Q: What surface does this nanobody cover on its target, a DUF2004 domain-containing protein from Clostridium? Here are the starting sequences.

Target: MNKSGIIKFLNENELSDIQEIEYKEGLVLRFFYDFDDVELDGAKAYSNEESDYEEESAEWYSEFFLPYLNDTAIDNVTDIVDELNEEFGVETQFISYDIDSSNYSYNEFVAVFFEGDKKIDIDDVMDELGL

Nanobody: DVQLVESGGGLVNPGGSLRLSCAASGRTLSDYVVGWFRQAPGKEREFVVAIERRIILIDAVSLEGRFTISRDNAKNTVYLQINSLRPEDTAVYYCASGPSQPFGRNSSEESFDYWGQGTLVTVSS

Predicted starting complex, target first:
């Protein structure tokens, strides 16, 4: 498995602050998707258009704004990972963390990369690492 | 009193390898964040890599896979393995240690409260 190539690929696709987490098998990486102003403005526009809640109310954040950002990050990371899997001949599972309304400029991810003859479940990885 | 002592620096040819050591007294490094920084002549000091428990913090310098951090808890020592050395790797390399932090995004110099004196690595061409 080409660890340095995978990390470089993620960084070249604007995923940031990449960290390796030691685990018994596979490659476990933690990284961040940073939202740009266009994405943040889009989330605000969506939330104001689709919601009857007051802008920046608790319900506006929890039901519209933060889920929109989380979905945006997941969609983009999925596309990046799909290309990575094809290029490096690996499989990937990942999770995203919930976005905090007090600090929503990024979304955090943990992923496990493994070769197809291994069966690694991200839920088991997270449980064993205490994450 | 906490002391960090780097060693293993020297003059090396391009493409060579070096292992730097950081031996500590007064602090059990396995309980702390330990990192490597470097400062090339005329440049600001930059983060290379750090370790906290089983988490390795990676920055742009270490993305090429030429830098590997490891530790020997029995010797209370952290290592930096540098492979495929290039002239631009010429720098003073510093070991630093700091309190265990919340699971954060990155390391900055302000996260580290004890620093070694540094060890010089010179890569000639």
């Amino acid at each position: 498995m080409n660890k340095s190539g995978i990390i470089k690929f993620l960084n070249e696709n604007e995923l940031s602050d990449i960290q390796e987490i030691e685990y018994k098998e596979g490659l476990v990486l933690r990284f961040f998707y940073d939202f740009d102003d266009v994405e943040l403005d889009g989330a605000k526009a969506y939330s104001n258009e689709e919601s009857d809640y007051e802008e920046e109310s608790a319900e506006w954040y929890s039901e519209f704004f933060l889920p929109y950002l989380n979905d945006t990050a997941i969609d983009n990371v999925t596309d990046i990972v799909d290309e990575l899997n094809e290029e490096f001949g690996v499989e990937t599972q990942f999770i995203s963390y919930d976005i905090d309304s007090s600090n929503y400029s990024y979304n955090e991810f943990v992923a496990v990369f493994f070769e197809g003859d291994k069966k690694i479940d991200i839920d088991d990885v997270m449980d064993e690492l205490g994450l | 009193d906490v002391q960090l002592v780097e060693s293993g620096g020297g003059l090396v040819n391009p493409g060579g390898s070096l292992r730097l050591s950081c031996a500590a007294s007064g602090r059990t490094l396995s309980d702390y964040v330990v990192g490597w920084f470097r400062q090339a002549p005329g440049k600001e000091r930059e983060f290379v890599v750090a370790i906290e428990r089983r988490i390795i913090l990676i920055d742009a310098v270490s993305l090429e896979g030429r830098f590997t951090i490891s530790r020997d808890n029995a010797k209370n020592t952290v290592y930096l393995q540098i492979n495929s050395l290039r002239p631009e790797d010429t720098a003073v390399y510093y070991c630093a240690s700091g309190p265990s932090q919340p699971f954060g995004r990155n390391s900055s110099e302000e996260s580290f409260d004890y620093w070694g004196q540094g060890t010089l690595v010179t890569v000639s061409s």

A: It covers a strand running through the target's Gln19, Glu20 and Ile21, with adjoining loop, sheet and helix residues. The binder's CDR2 pairs with that strand backbone to backbone, while CDR3 reaches the acidic Asp17 and Asp34. Numbering is sequential along each chain, with no antibody scheme. All structures and outcomes here are model predictions, untested by experiment.

Q: What does N106D in CDR3 do?

A: It is predicted to be harmless, with no gain either. The binder's Asn106 only grazes the target's Asp17, and aspartate puts a like charge near that residue. Any repulsion seems too peripheral to matter, and the baseline stays as it is.

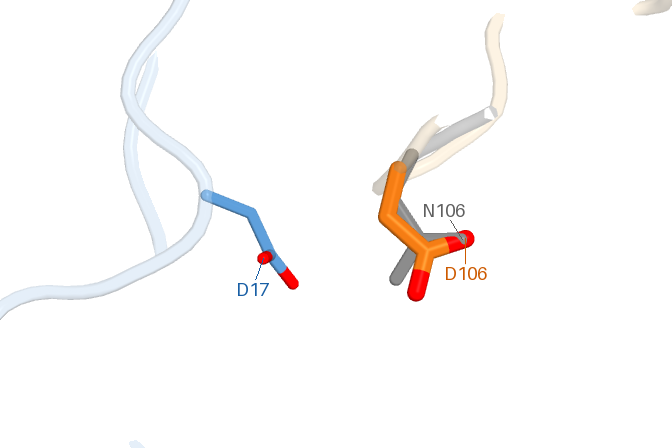
N106D beside the target's Asp17, with the old side chain gray, the new one orange and target residues blue. Throughout, dashed lines are the polar contacts of just the one model drawn; the text goes by what most predictions agree on, which may be fewer bonds.

Q: How about R54I/I58L in CDR2?

A: Predicted affinity rises, and this variant becomes the baseline. The binder's Ile54 keeps arginine's contacts with the target's Ile21 and Leu129 and its backbone hydrogen bond to Glu22, though it no longer rests against Glu22. A hydrocarbon side chain plausibly suits those nonpolar neighbors better than a charged one.

Leu58 gives up isoleucine's backbone bond to the target's Ile18 and its contact with Gln19, while framework Leu63 gains the target's Ile7. Neither change can be credited alone.

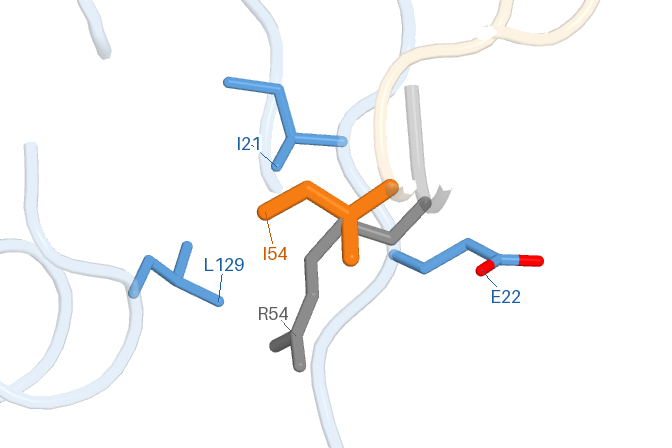
R54I with the target's Ile21, Glu22 and Leu129.

Q: What happens with R105H in CDR3?

A: The modelled interaction gets weaker. The binder's Arg105 forms salt bridges with the target's Asp17 and Asp34, lies against Phe32 and makes a backbone hydrogen bond to Gln19. Histidine is shorter and mostly uncharged, so it probably cannot bridge those acids. The variant has no reliable placement on the target, and arginine stays.

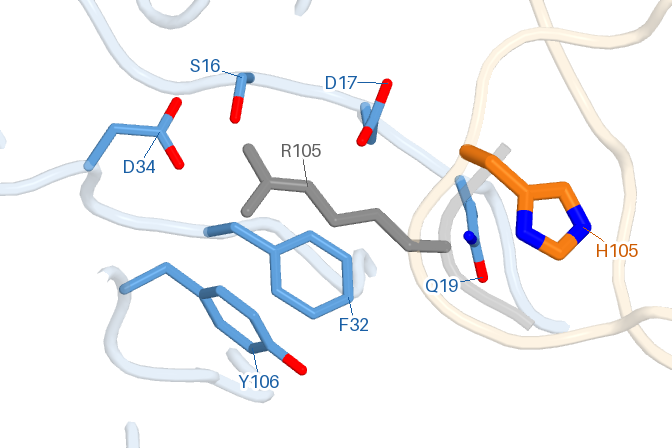
R105H with the target's Ser16, Asp17, Gln19, Phe32, Asp34 and Tyr106.

Q: And I54P?

A: This is expected to hurt, so it is dropped. The binder's Ile54 pairs through its backbone with the target's Glu22 and touches Ile21 and Leu129. Proline has no amide hydrogen and restricts the backbone, which may disrupt that pairing, although the predicted complex is too uncertain to show it.

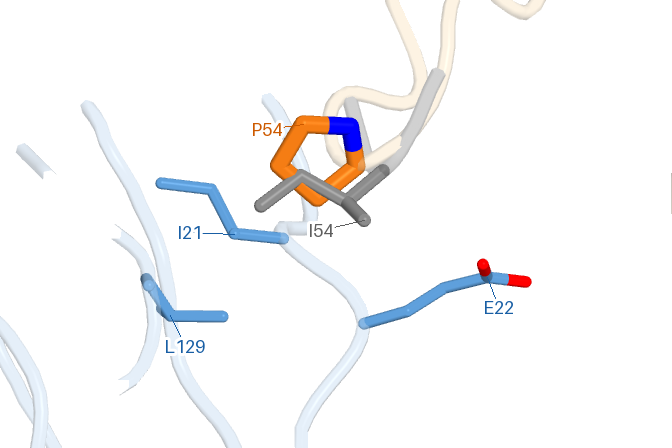
I54P with the target's Ile21, Glu22 and Leu129.

Q: What about I56L/G104R, spanning CDR2 and CDR3?

A: Predicted affinity falls sharply, and neither change is kept. In the baseline, the binder's Ile56 pairs with and leans on the target's Glu20, while Gly104 makes backbone hydrogen bonds to Gln19 and Arg30. Arginine could crowd that close approach and repel the target's Arg30, but with no dependable structure for the variant, leucine cannot be cleared.

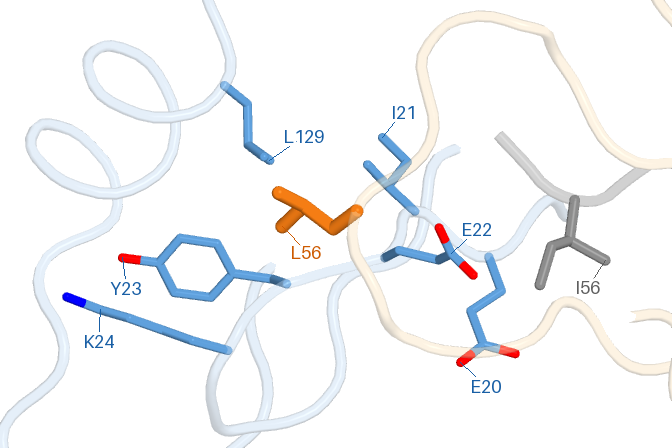
I56L, with the variant laid onto the earlier design's pose, near the target's Glu20 through Lys24 and Leu129.

Q: How does L58F fare?

A: It is predicted to be harmful, and leucine stays. The binder's Leu58 only brushes the target's Ile7, Ile18 and Glu20. Light contact need not mean spare room: a rigid ring may fit poorly here, though its position cannot be predicted with confidence.

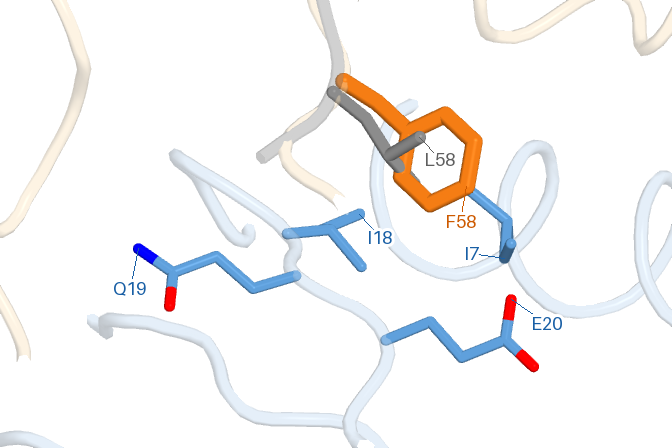
L58F with the target's Ile7, Ile18, Gln19 and Glu20.

Q: What does E109P do in CDR3?

A: It weakens the modelled interaction and is discarded. The binder's Glu109 has no lasting contact with the target, so contacts do not explain why the complex becomes uncertain. Proline might alter the shape of the loop that presents Arg105.

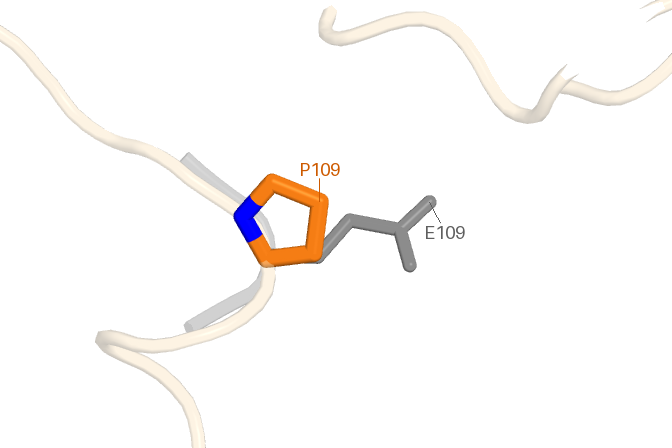
E109P, with no target residue close enough to be drawn.

Q: What about I51E/L58S in CDR2?

A: The pair is expected to hurt badly, leaving the baseline unchanged. The binder's Ile51 skims the target's Glu22, and Leu58 sits near Ile7 and Ile18. Glutamate brings an acid toward an acid, while serine removes most of a nonpolar side chain. Either could explain why no convincing arrangement emerges.

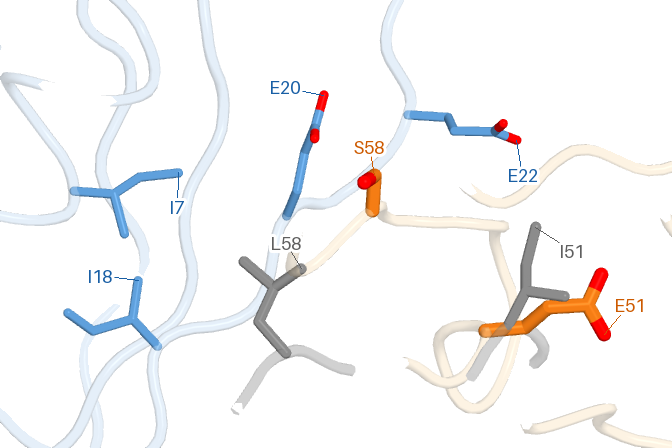
L58S and I51E, laid onto the earlier design's pose, with the target's Ile7, Ile18, Glu20 and Glu22.

Q: And I51K/R105G?

A: Predicted affinity falls, and both are set aside. Lysine at binder position 51 could in principle complement the target's Glu22, but glycine removes the side chain that bridges Asp17 and Asp34. That loss is a likely cause, given R105H. The binding mode is unresolved, so lysine's own effect is unknown.

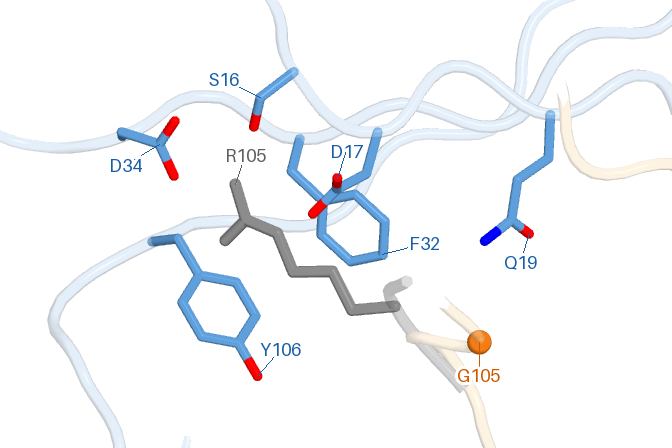
R105G with the target's Ser16, Asp17, Gln19, Phe32, Asp34 and Tyr106.

Q: What comes of R53G/L57Y in CDR2?

A: The modelled interaction gets much stronger, making this the new baseline. The binder's Arg53 has only a glancing contact with the target's Glu22, and glycine has no steady one. Tyr57 lies against the target's Gln19, as leucine does. Glycine may let the loop relax, and a flat ring may cover the glutamine better, but the effects cannot be separated.

Nearby, the binder's Leu58 gains a backbone bond to the target's Ile18, Leu63 meets Asn11, and Ile54 trades Leu129 for Glu22. Arg105 loses its backbone bond to Gln19.

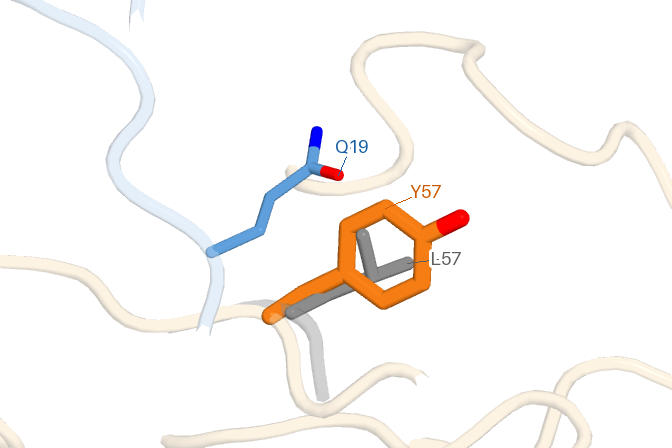
L57Y with the target's Gln19.

Q: What about E52D?

A: It is expected to help and is carried forward. Neither acid at binder position 52 touches the target consistently, so the effect is probably indirect, with the shorter side chain adjusting CDR2. The binder's Ile54 regains the target's Leu129, Ile56 settles against Glu20, and framework Arg71 forms a salt bridge with Glu22. Leu58's backbone bond to Ile18 is lost.

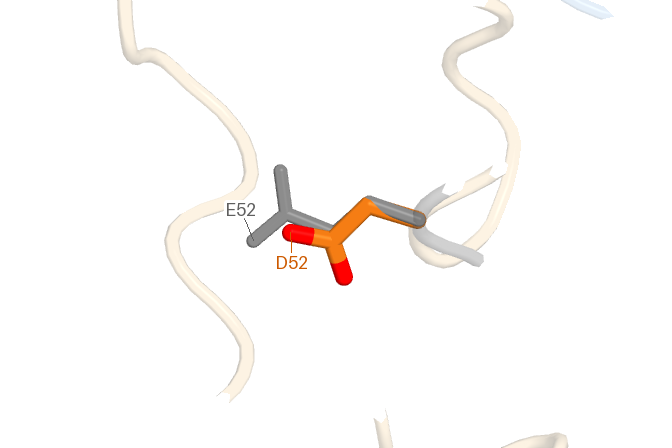
E52D, with no target residue near enough to be drawn.

Q: How does I54T compare?

A: Predicted affinity falls steeply, so isoleucine stays. Threonine keeps the backbone bond and contact with the target's Glu22 but loses Ile21 and Leu129, and the binder's Arg71 loses its salt bridge. Threonine is branched like isoleucine but smaller and polar, which suggests that strand pairing is not enough without cover for this nonpolar patch.

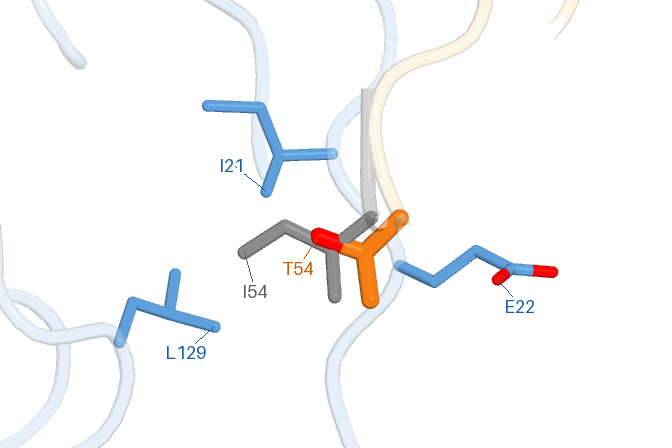
I54T with the target's Ile21, Glu22 and Leu129.

Q: What does I51V/F103W do?

A: The pair is predicted to be neutral and is not adopted. Valine loses the binder's faint contact with the target's Glu22. In CDR3, Trp103 keeps phenylalanine's backbone bond to the target's Arg30 and adds contact with Ile21, Arg30 and Leu131. Either the extra contact is worth little or valine offsets it.

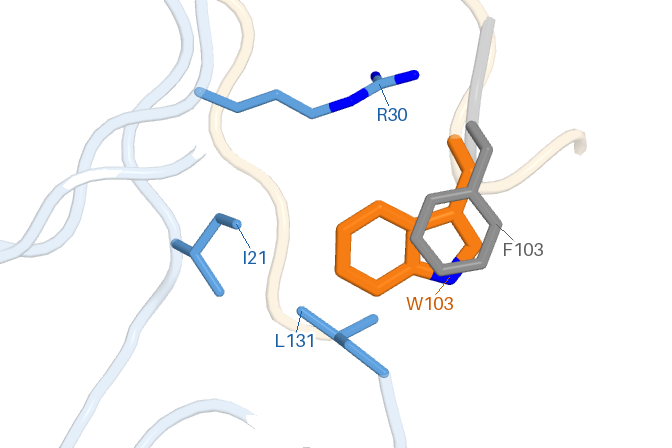
F103W with the target's Ile21, Arg30 and Leu131.

Q: And G53T/I54W?

A: This is predicted to be very harmful, and the baseline stands. The binder's Thr53, like glycine, is only marginally in touch with the target's Glu22. Trp54 retains the backbone bond to Glu22 but loses isoleucine's packing against Ile21, Glu22 and Leu129. The large ring may not fit, though losing glycine's flexibility could also contribute.

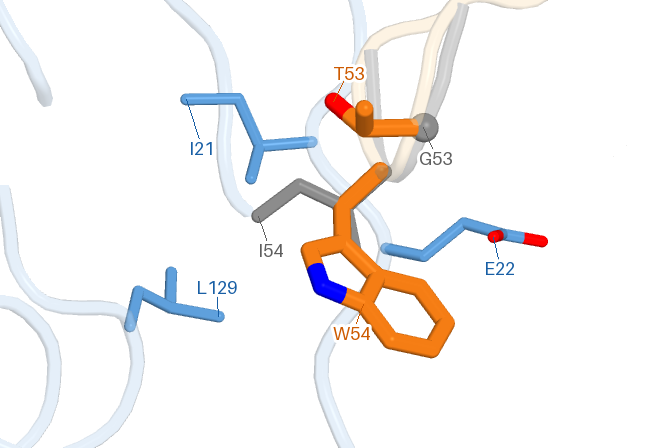
I54W and G53T with the target's Ile21, Glu22 and Leu129.

Q: What happens with G104A?

A: Predicted affinity rises, and alanine joins the baseline. The binder's Ala104 keeps glycine's backbone bonds to the target's Gln19 and Arg30, while another backbone bond to Arg30 shifts from the binder's Phe103 to Pro102. The methyl group gains no contact itself, so it may work by steadying the loop.

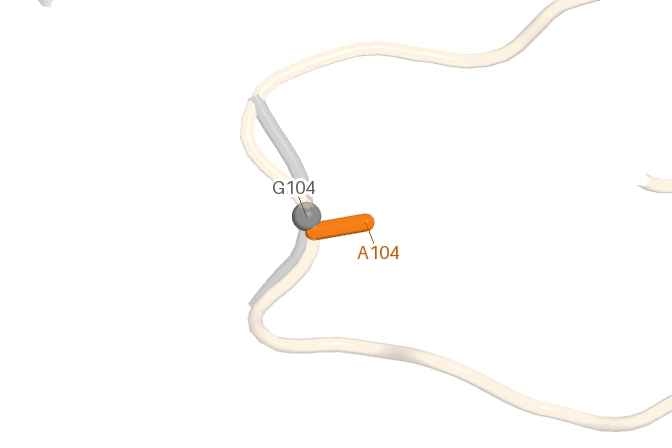
G104A, shown without target residues because none is close enough to be drawn.

Q: What about I56Y/Y57F?

A: Predicted affinity holds about level, and the baseline is retained. The binder's Tyr56 keeps the backbone bond and contact with the target's Glu20 but loses Glu22. Phe57 still lies against Gln19, suggesting that tyrosine's hydroxyl is dispensable. Elsewhere, the binder's Phe103 gains the target's Leu131 and Ile54 loses Leu129.

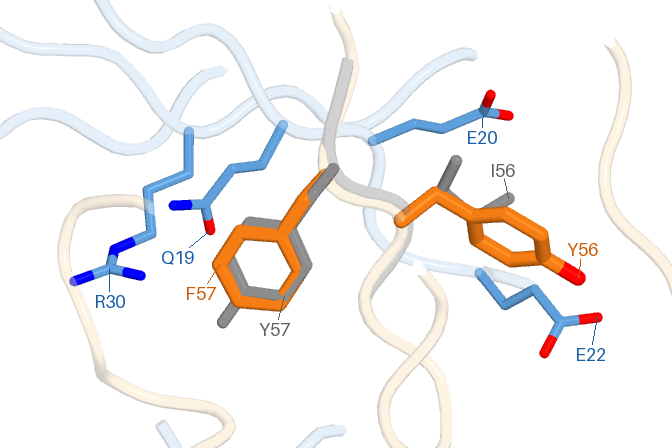
I56Y and Y57F with the target's Gln19, Glu20, Glu22 and Arg30.

Q: Which design is best overall?

A: The one carrying E52D/R53G/R54I/L57Y/I58L/G104A. Its predicted binding is much stronger than the starting nanobody's, and its interface is modelled with confidence.

Final sequence: DVQLVESGGGLVNPGGSLRLSCAASGRTLSDYVVGWFRQAPGKEREFVVAIDGIIIYLDAVSLEGRFTISRDNAKNTVYLQINSLRPEDTAVYYCASGPSQPFARNSSEESFDYWGQGTLVTVSS

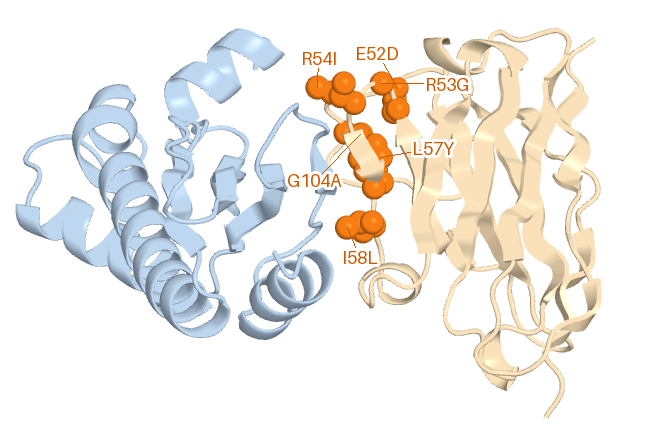
The whole final complex, with the target pale blue, the binder pale orange and side chains that differ from the start as orange spheres.

Q: What does this target want from a binder?

A: The predictions favor a CDR2 that pairs with the target's strand, binder position 54 with Glu22 and 56 with Glu20. Position 54 does best with isoleucine, a medium nonpolar side chain covering the target's Ile21 and Leu129. The binder's Ile55 and an aromatic ring at 57 cover Gln19, while Leu58 and Leu63 meet the helix at Ile7 and Asn11. Small residues, Asp52 and Gly53, appear to support this arrangement, though the evidence for positions 53, 57 and 58 comes partly or wholly from paired changes.

In CDR3, the predictions favor Arg105 for the target's Asp17 and Asp34, and Ala104, whose backbone bonds to Gln19 and Arg30. They disfavor replacing Arg105, proline at 54 or 109, threonine at 54 and phenylalanine at 58. Tryptophan at 54, arginine at 104, serine at 58 and charges at 51 are also suspect, although each appears only alongside another change.